Mutations in a minibinder against a Terrabacteria cell surface protein

The surface covered by the binder comprised an exposed strand, a neighbouring patch of hydrophobic side chains bordered by charged ones, and part of a helix near the amino terminus. It belonged to a cell surface protein from the Terrabacteria group. All structures and binding outcomes described here were predicted by computer, and none was measured.

Target sequence: MKRINYRLAVECFFLAAAPSVAACSSGGVTAADPGSLPVAEKHGSFAVDVEKPAATVGDADYVFVGKVESKVGTTYKDPVAIETENGTKEIADPYTDYKIKVLRNIKGELVSDRAIPVQKSGGVDKEQKYVVLYEDDVLPEVGSTYVFLAYAQEDGSLLVSGPNSSLEIEAGTEMELGKSKVVQAYGEAMKSQEKTDRTRFRSNFDAS

Starting sequence of the 80-residue binder: MRRKKMFKLEVEVYDDDGLLEKEEEESDDDPDFTLAVLQLLKLEDVADEYDDEDITIYFTIYDLDDDDKEVIEEYITIKR

The binder's helix lay against target Val80, Ile82, Ile91 and Tyr130, while its fourth strand formed backbone hydrogen bonds with target Val39, Glu41 and His43. Each mutant was made from the running best, initially the starting design, and its mutations were kept only if it ranked higher.

Mutant 1. The mutations were glutamate 26 to lysine and tyrosine 75 to leucine. Binder Glu26, in the second strand, had no stable target contact, whereas Tyr75, in the fourth, lay against target His43 and hydrogen-bonded to it. The pair appeared to impair predicted binding. Leu75 kept the backbone pairing and packing but lost the additional hydrogen bond, and the binder shifted, shedding some helix contacts. That bond may have mattered, although an effect of Lys26, also without a partner, could not be excluded.

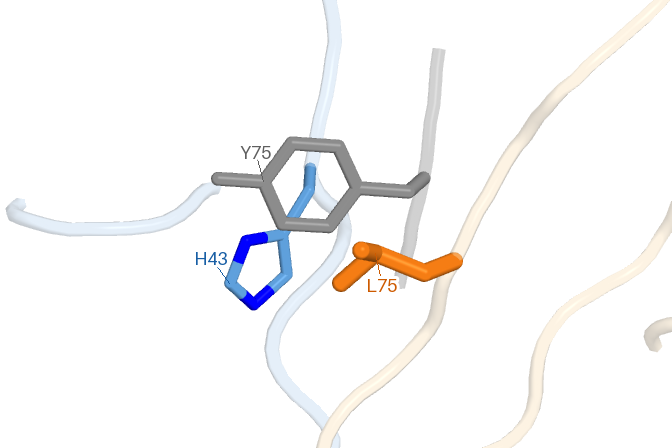
Tyrosine 75 to leucine beside target His43, with the old side chain in gray, the new one in orange and target residues in blue. Each close-up shows one of several predicted models, with close polar atoms joined by dashes; a bond that most other predictions lack is treated as absent in the text.

Mutant 2. This combined glutamate 21 to aspartate, at a second-strand position without lasting contact, and threonine 34 to isoleucine, where the helix met target Tyr6. The main finding was that predicted binding stayed about the same. Neither new residue engaged the target, and in a shifted pose binder Phe33 reached target Val80 while binder Leu40 left target Asp93. The gains and losses may have balanced.

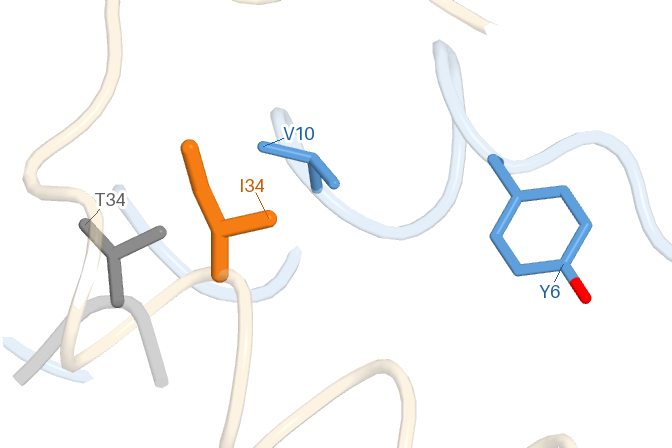
Threonine 34 to isoleucine, with target Tyr6 and Val10.

Mutant 3. Valine 11 to phenylalanine was paired with isoleucine 76 to valine. Binder Val11, in the first strand, had no regular partner on the target; Ile76, in the fourth, rested on target Ala40 and Lys42. By prediction, the pair probably impaired binding. Val76 retained only Ala40, and the helix rearranged its contacts. The shorter side chain may have covered the target strand less well, or bulky Phe11, still out of contact, may have disturbed the binder's fold.

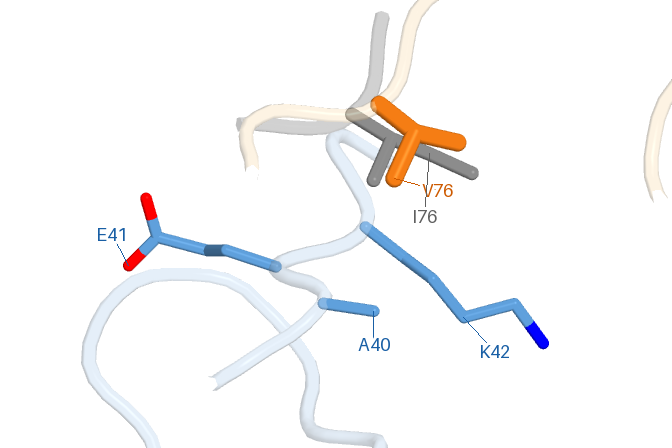
Isoleucine 76 to valine, with target Ala40, Glu41 and Lys42.

Mutant 4. The single mutation was glutamate 44 to alanine. This helix residue had formed a salt bridge with target Lys89 but also sat near the like charge of target Glu127. With this mutation, affinity was expected to increase, and the mutant became the running best. Ala44 only grazed target Tyr130, and as the pose shifted, binder Thr77 lost a hydrogen bond to target His43. Relief of charge repulsion plausibly outweighed the lost interactions.

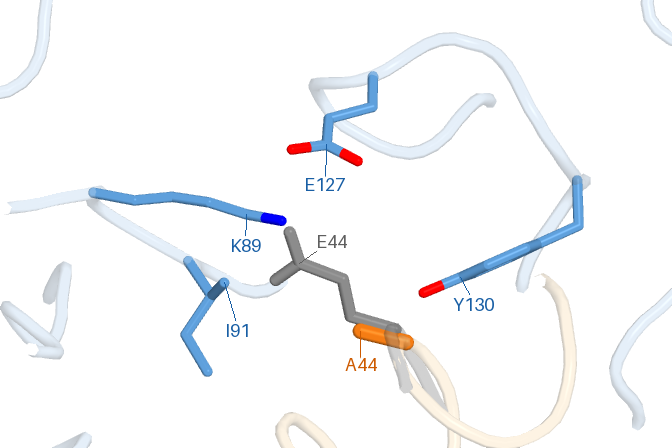
Glutamate 44 to alanine, with target Lys89, Ile91, Glu127 and Tyr130.

Mutant 5. The mutations were aspartate 29 to methionine, in a loop that brushed target Tyr6, and isoleucine 78 to asparagine, where the fourth strand rested on target Ala40. The model estimated that they greatly diminished binding. The binder could no longer be placed reliably, so no new contacts could be assigned. A polar residue at position 78 may have destabilized the pairing strand, but neither mutation was tested alone.

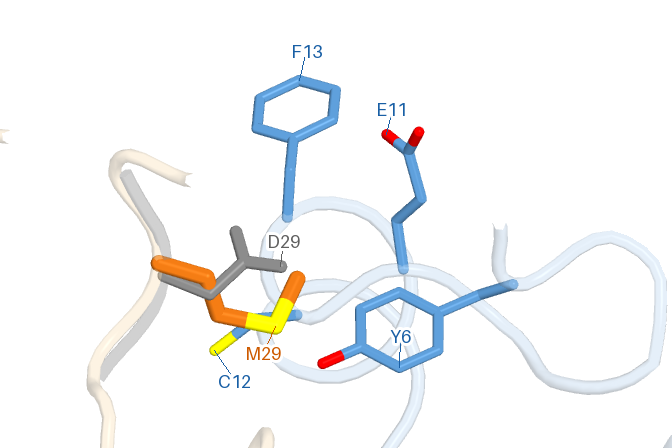
Aspartate 29 to methionine, with the mutant laid onto the earlier pose near target Tyr6, Glu11, Cys12 and Phe13.

Mutant 6. Glutamate 26 to histidine accompanied leucine 43 to phenylalanine. Binder Glu26 had lightly touched target Ile4, and helix residue Leu43 had nestled against target Ala40 and Tyr130. Following these mutations, predicted binding was reduced. His26 held no contact, while Phe43 kept both partners in a displaced pose. The ring may have been too large for that space, though the contacts did not settle the cause.

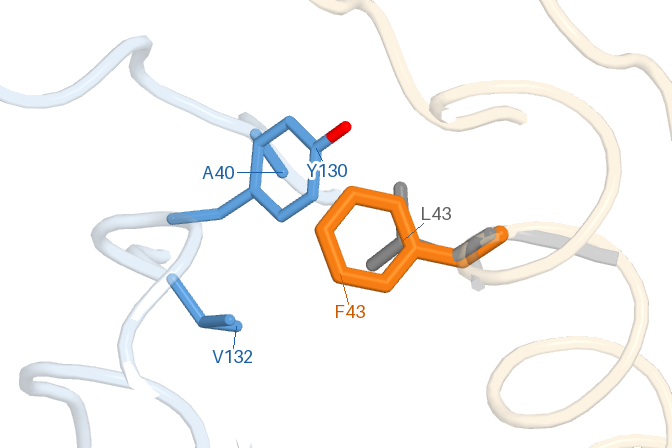
Leucine 43 to phenylalanine, with the old binder laid onto the new pose beside target Ala40, Tyr130 and Val132.

Mutant 7. This joined glutamate 25 to leucine with alanine 47 to valine. In the running best, second-strand Glu25 lay against target Arg3 and Ile4, and helix residue Ala47 against target Tyr130. The pair appeared to improve modelled binding, and both were carried forward. Leu25 now packed against target Tyr6, Val47 stayed on Tyr130, and binder Leu41 gained target Val80. Better hydrophobic coverage was a likely reason, although the two contributions could not be separated.

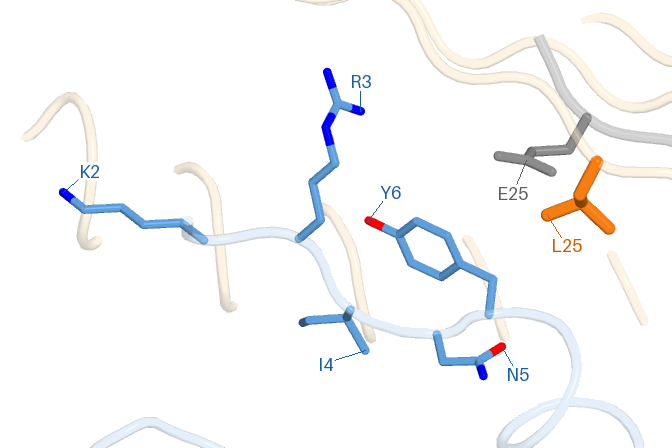
Glutamate 25 to leucine, with target Lys2 through Tyr6.

Mutant 8. Lysine 42 to leucine altered a helix residue that just reached target Tyr6. The central result was a weaker predicted interaction. Leu42 found no stable partner, the pose moved, and binder Val37 and Leu41 both lost target Val80. The cost therefore seemed indirect, arising from poorer seating of the helix.

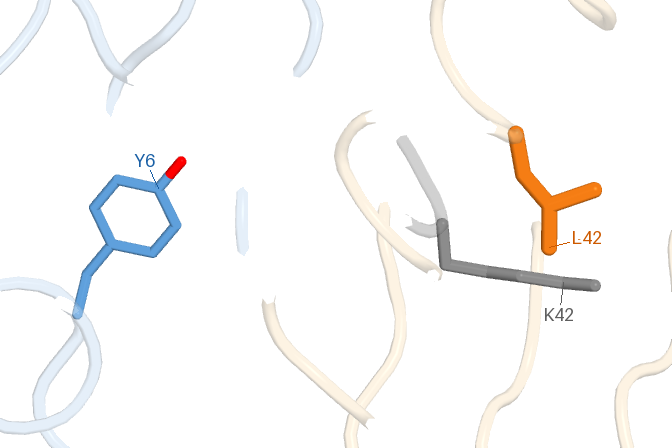
Lysine 42 to leucine, with target Tyr6.

Mutant 9. Glutamate 73 to aspartate and isoleucine 76 to histidine both lay in the fourth strand. Binder Glu73 had skimmed target Ser45, and Ile76 had covered target Ala40 and Lys42. According to the model, they probably impaired binding severely. Asp73 grazed target Gly44, and His76 contacted target Ala40, Glu41 and Lys42. The strand gained polar interactions, but the shifted helix lost contacts with target Phe13, Val80 and Asp93 while gaining one with Ile91. As with valine, a poorer fit than isoleucine provided was plausible but unproven.

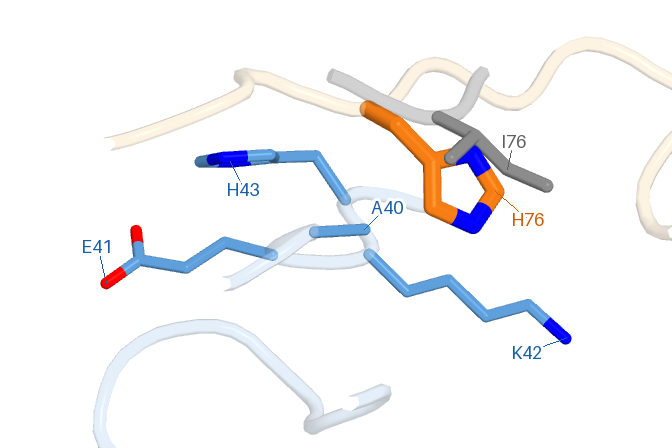
Isoleucine 76 to histidine, with target Ala40 through His43.

Mutant 10. Glutamate 49 to serine removed a charge from a helix position with no persistent target contact. With this mutation, affinity was expected to stay about where it was. Ser49 likewise made no steady contact, suggesting that the interface did not depend on this charge.

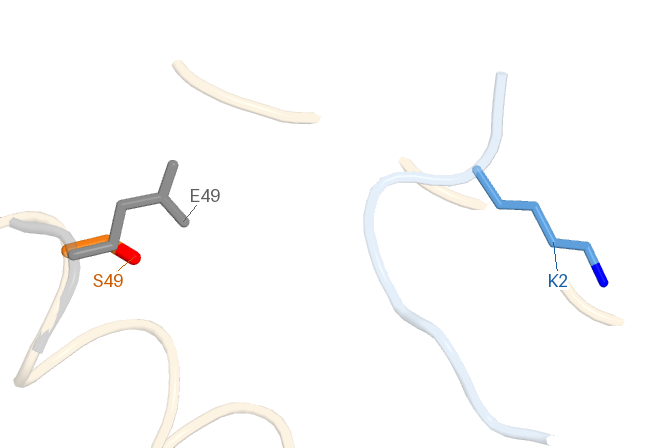
Glutamate 49 to serine, with target Lys2.

Mutant 11. The mutations were glutamate 26 to isoleucine and isoleucine 78 to glycine. Binder Glu26 had by now formed a backbone hydrogen bond with target Arg7, while Ile78 lightly touched target Pro38, Val39 and Ala40. The model estimated that binding was sharply diminished. No dependable arrangement of the complex emerged, as had happened with asparagine at position 78. Both results suggested that Ile78 supported the pairing strand despite its modest contacts, though each involved a second mutation.

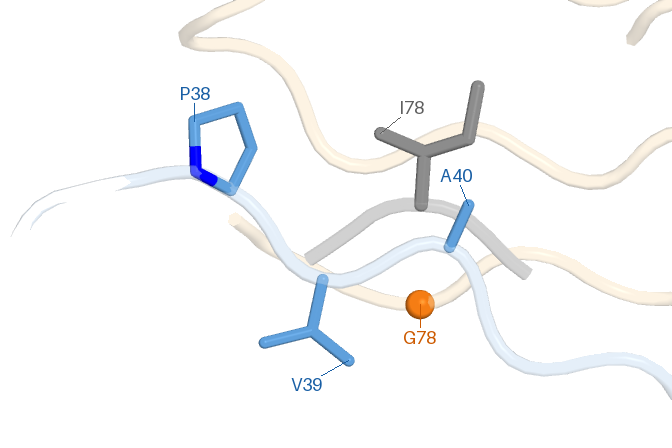
Isoleucine 78 to glycine, with the mutant laid onto the earlier pose beside target Pro38, Val39 and Ala40.

Mutant 12. Lysine 42 to phenylalanine again replaced the helix residue that brushed target Tyr6. Following this mutation, computed binding was essentially unaltered. Phe42 packed against Tyr6, while binder Leu41 lost target Val80. The aromatic contact may have offset that loss, a compensation that leucine at position 42 had not supplied.

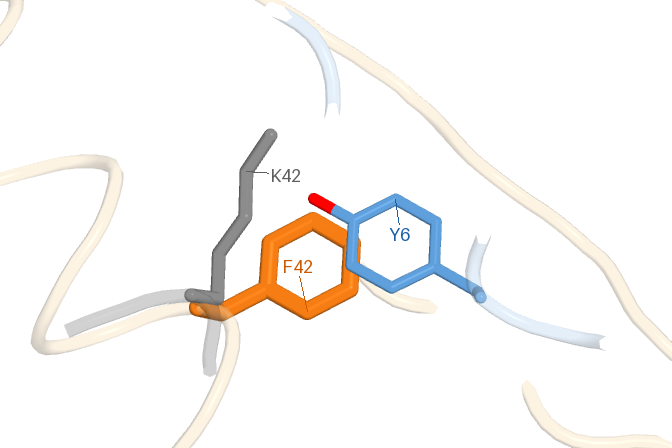
Lysine 42 to phenylalanine, with target Tyr6.

Mutant 13. Serine 27 to glutamate, at a second-strand position with no regular partner, came with leucine 38 to phenylalanine, at a helix position then in marginal contact with target Tyr6. The pair appeared to have little effect on predicted binding. Neither new side chain held a contact, and binder Phe33 left target Phe13 as the pose shifted. These contacts seemed to contribute little.

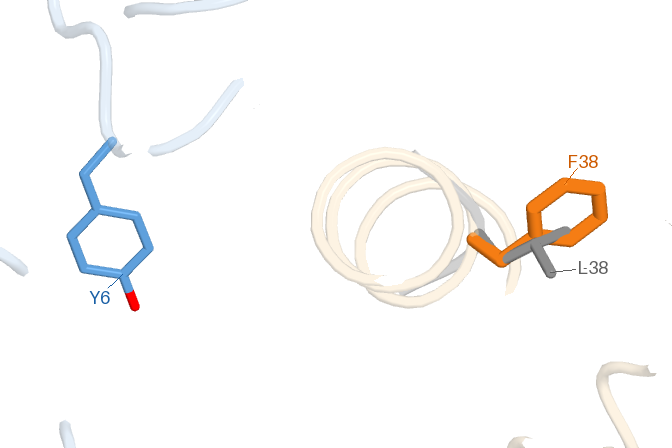
Leucine 38 to phenylalanine, with target Tyr6.

Mutant 14. This combined glutamate 23 to glutamine and glutamate 49 to leucine. Binder Glu23, in the second strand, had grazed target Tyr6, and Glu49 had no lasting contact. The notable result was that the predicted interaction weakened. The pose changed, with neither new residue engaging the target, and the contacts offered no clear explanation.

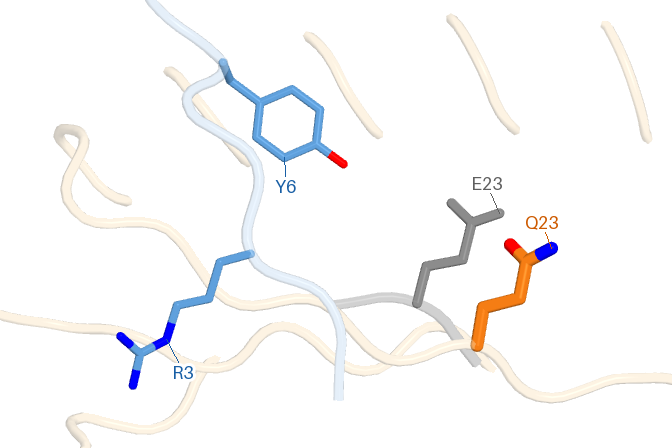
Glutamate 23 to glutamine, with target Arg3 and Tyr6.

Mutant 15. Leucine 40 to lysine and leucine 41 to valine altered adjacent helix positions. Binder Leu40 had lain against target Ile91, Ala92 and Asp93, and Leu41 against target Tyr6, Val80, Ile82 and Ile91. By prediction, the pair probably improved binding, and it was retained. Lys40 kept the leucine's partners and added packing with target Val80, a salt bridge with Asp93 and a hydrogen bond to the backbone of target Asp78. Val41 kept only Ile82. Lysine's long hydrocarbon stem and charged tip seemed suited to a hydrophobic patch with an acidic rim, although its effect was not isolated.

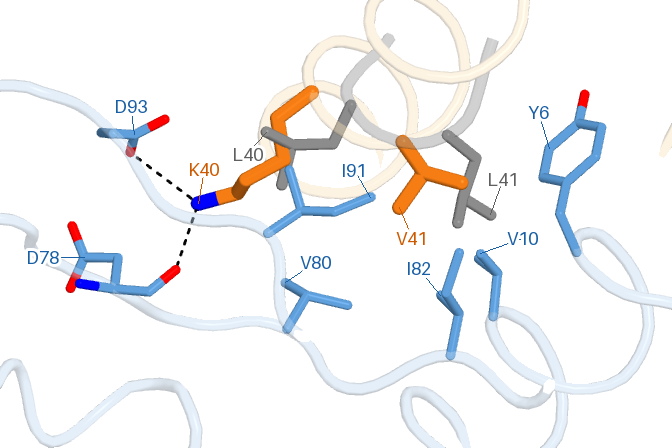
Leucine 40 to lysine and leucine 41 to valine, with target Tyr6, Val10, Asp78, Val80, Ile82, Ile91 and Asp93.

Mutant 15 was the best design overall, carrying Leu25, Lys40, Val41, Ala44 and Val47. Its predicted binding was far better than that of the starting design, and its interface was modelled with confidence.

Final sequence: MRRKKMFKLEVEVYDDDGLLEKEELESDDDPDFTLAVLQKVKLADVVDEYDDEDITIYFTIYDLDDDDKEVIEEYITIKR

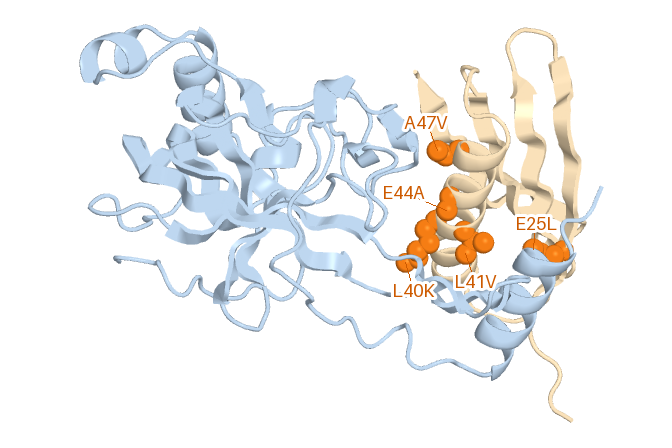
The whole final complex, with the target in pale blue, the binder in pale orange and side chains that differ from the start as orange spheres.

The predictions favored a binder that combined strand pairing with a closely seated helix. In the strand, binder Tyr75, Thr77 and Lys79 bonded to the backbone of target His43, Glu41 and Val39. The better designs kept a hydrogen-bonding aromatic residue at position 75 and isoleucine at 76 and 78. Mutants with smaller or polar replacements for either isoleucine fared worse, always alongside a second mutation.

In the helix, the predictions favored a long, positively charged side chain at 40 for target Asp93, and a small neutral one at 44, where glutamate had approached target Glu127. Aliphatic residues at 37, 41, 43 and 47 covered target Val80, Ile82, Ala40 and Tyr130, and binder Asp48 paired with target Lys89 and Lys129. Leucine at strand position 25 accompanied a gain, though it was not among the final contacts. Glutamate at 44 and leucine at 42 were disfavored, as, less certainly, was a bulky ring at 43.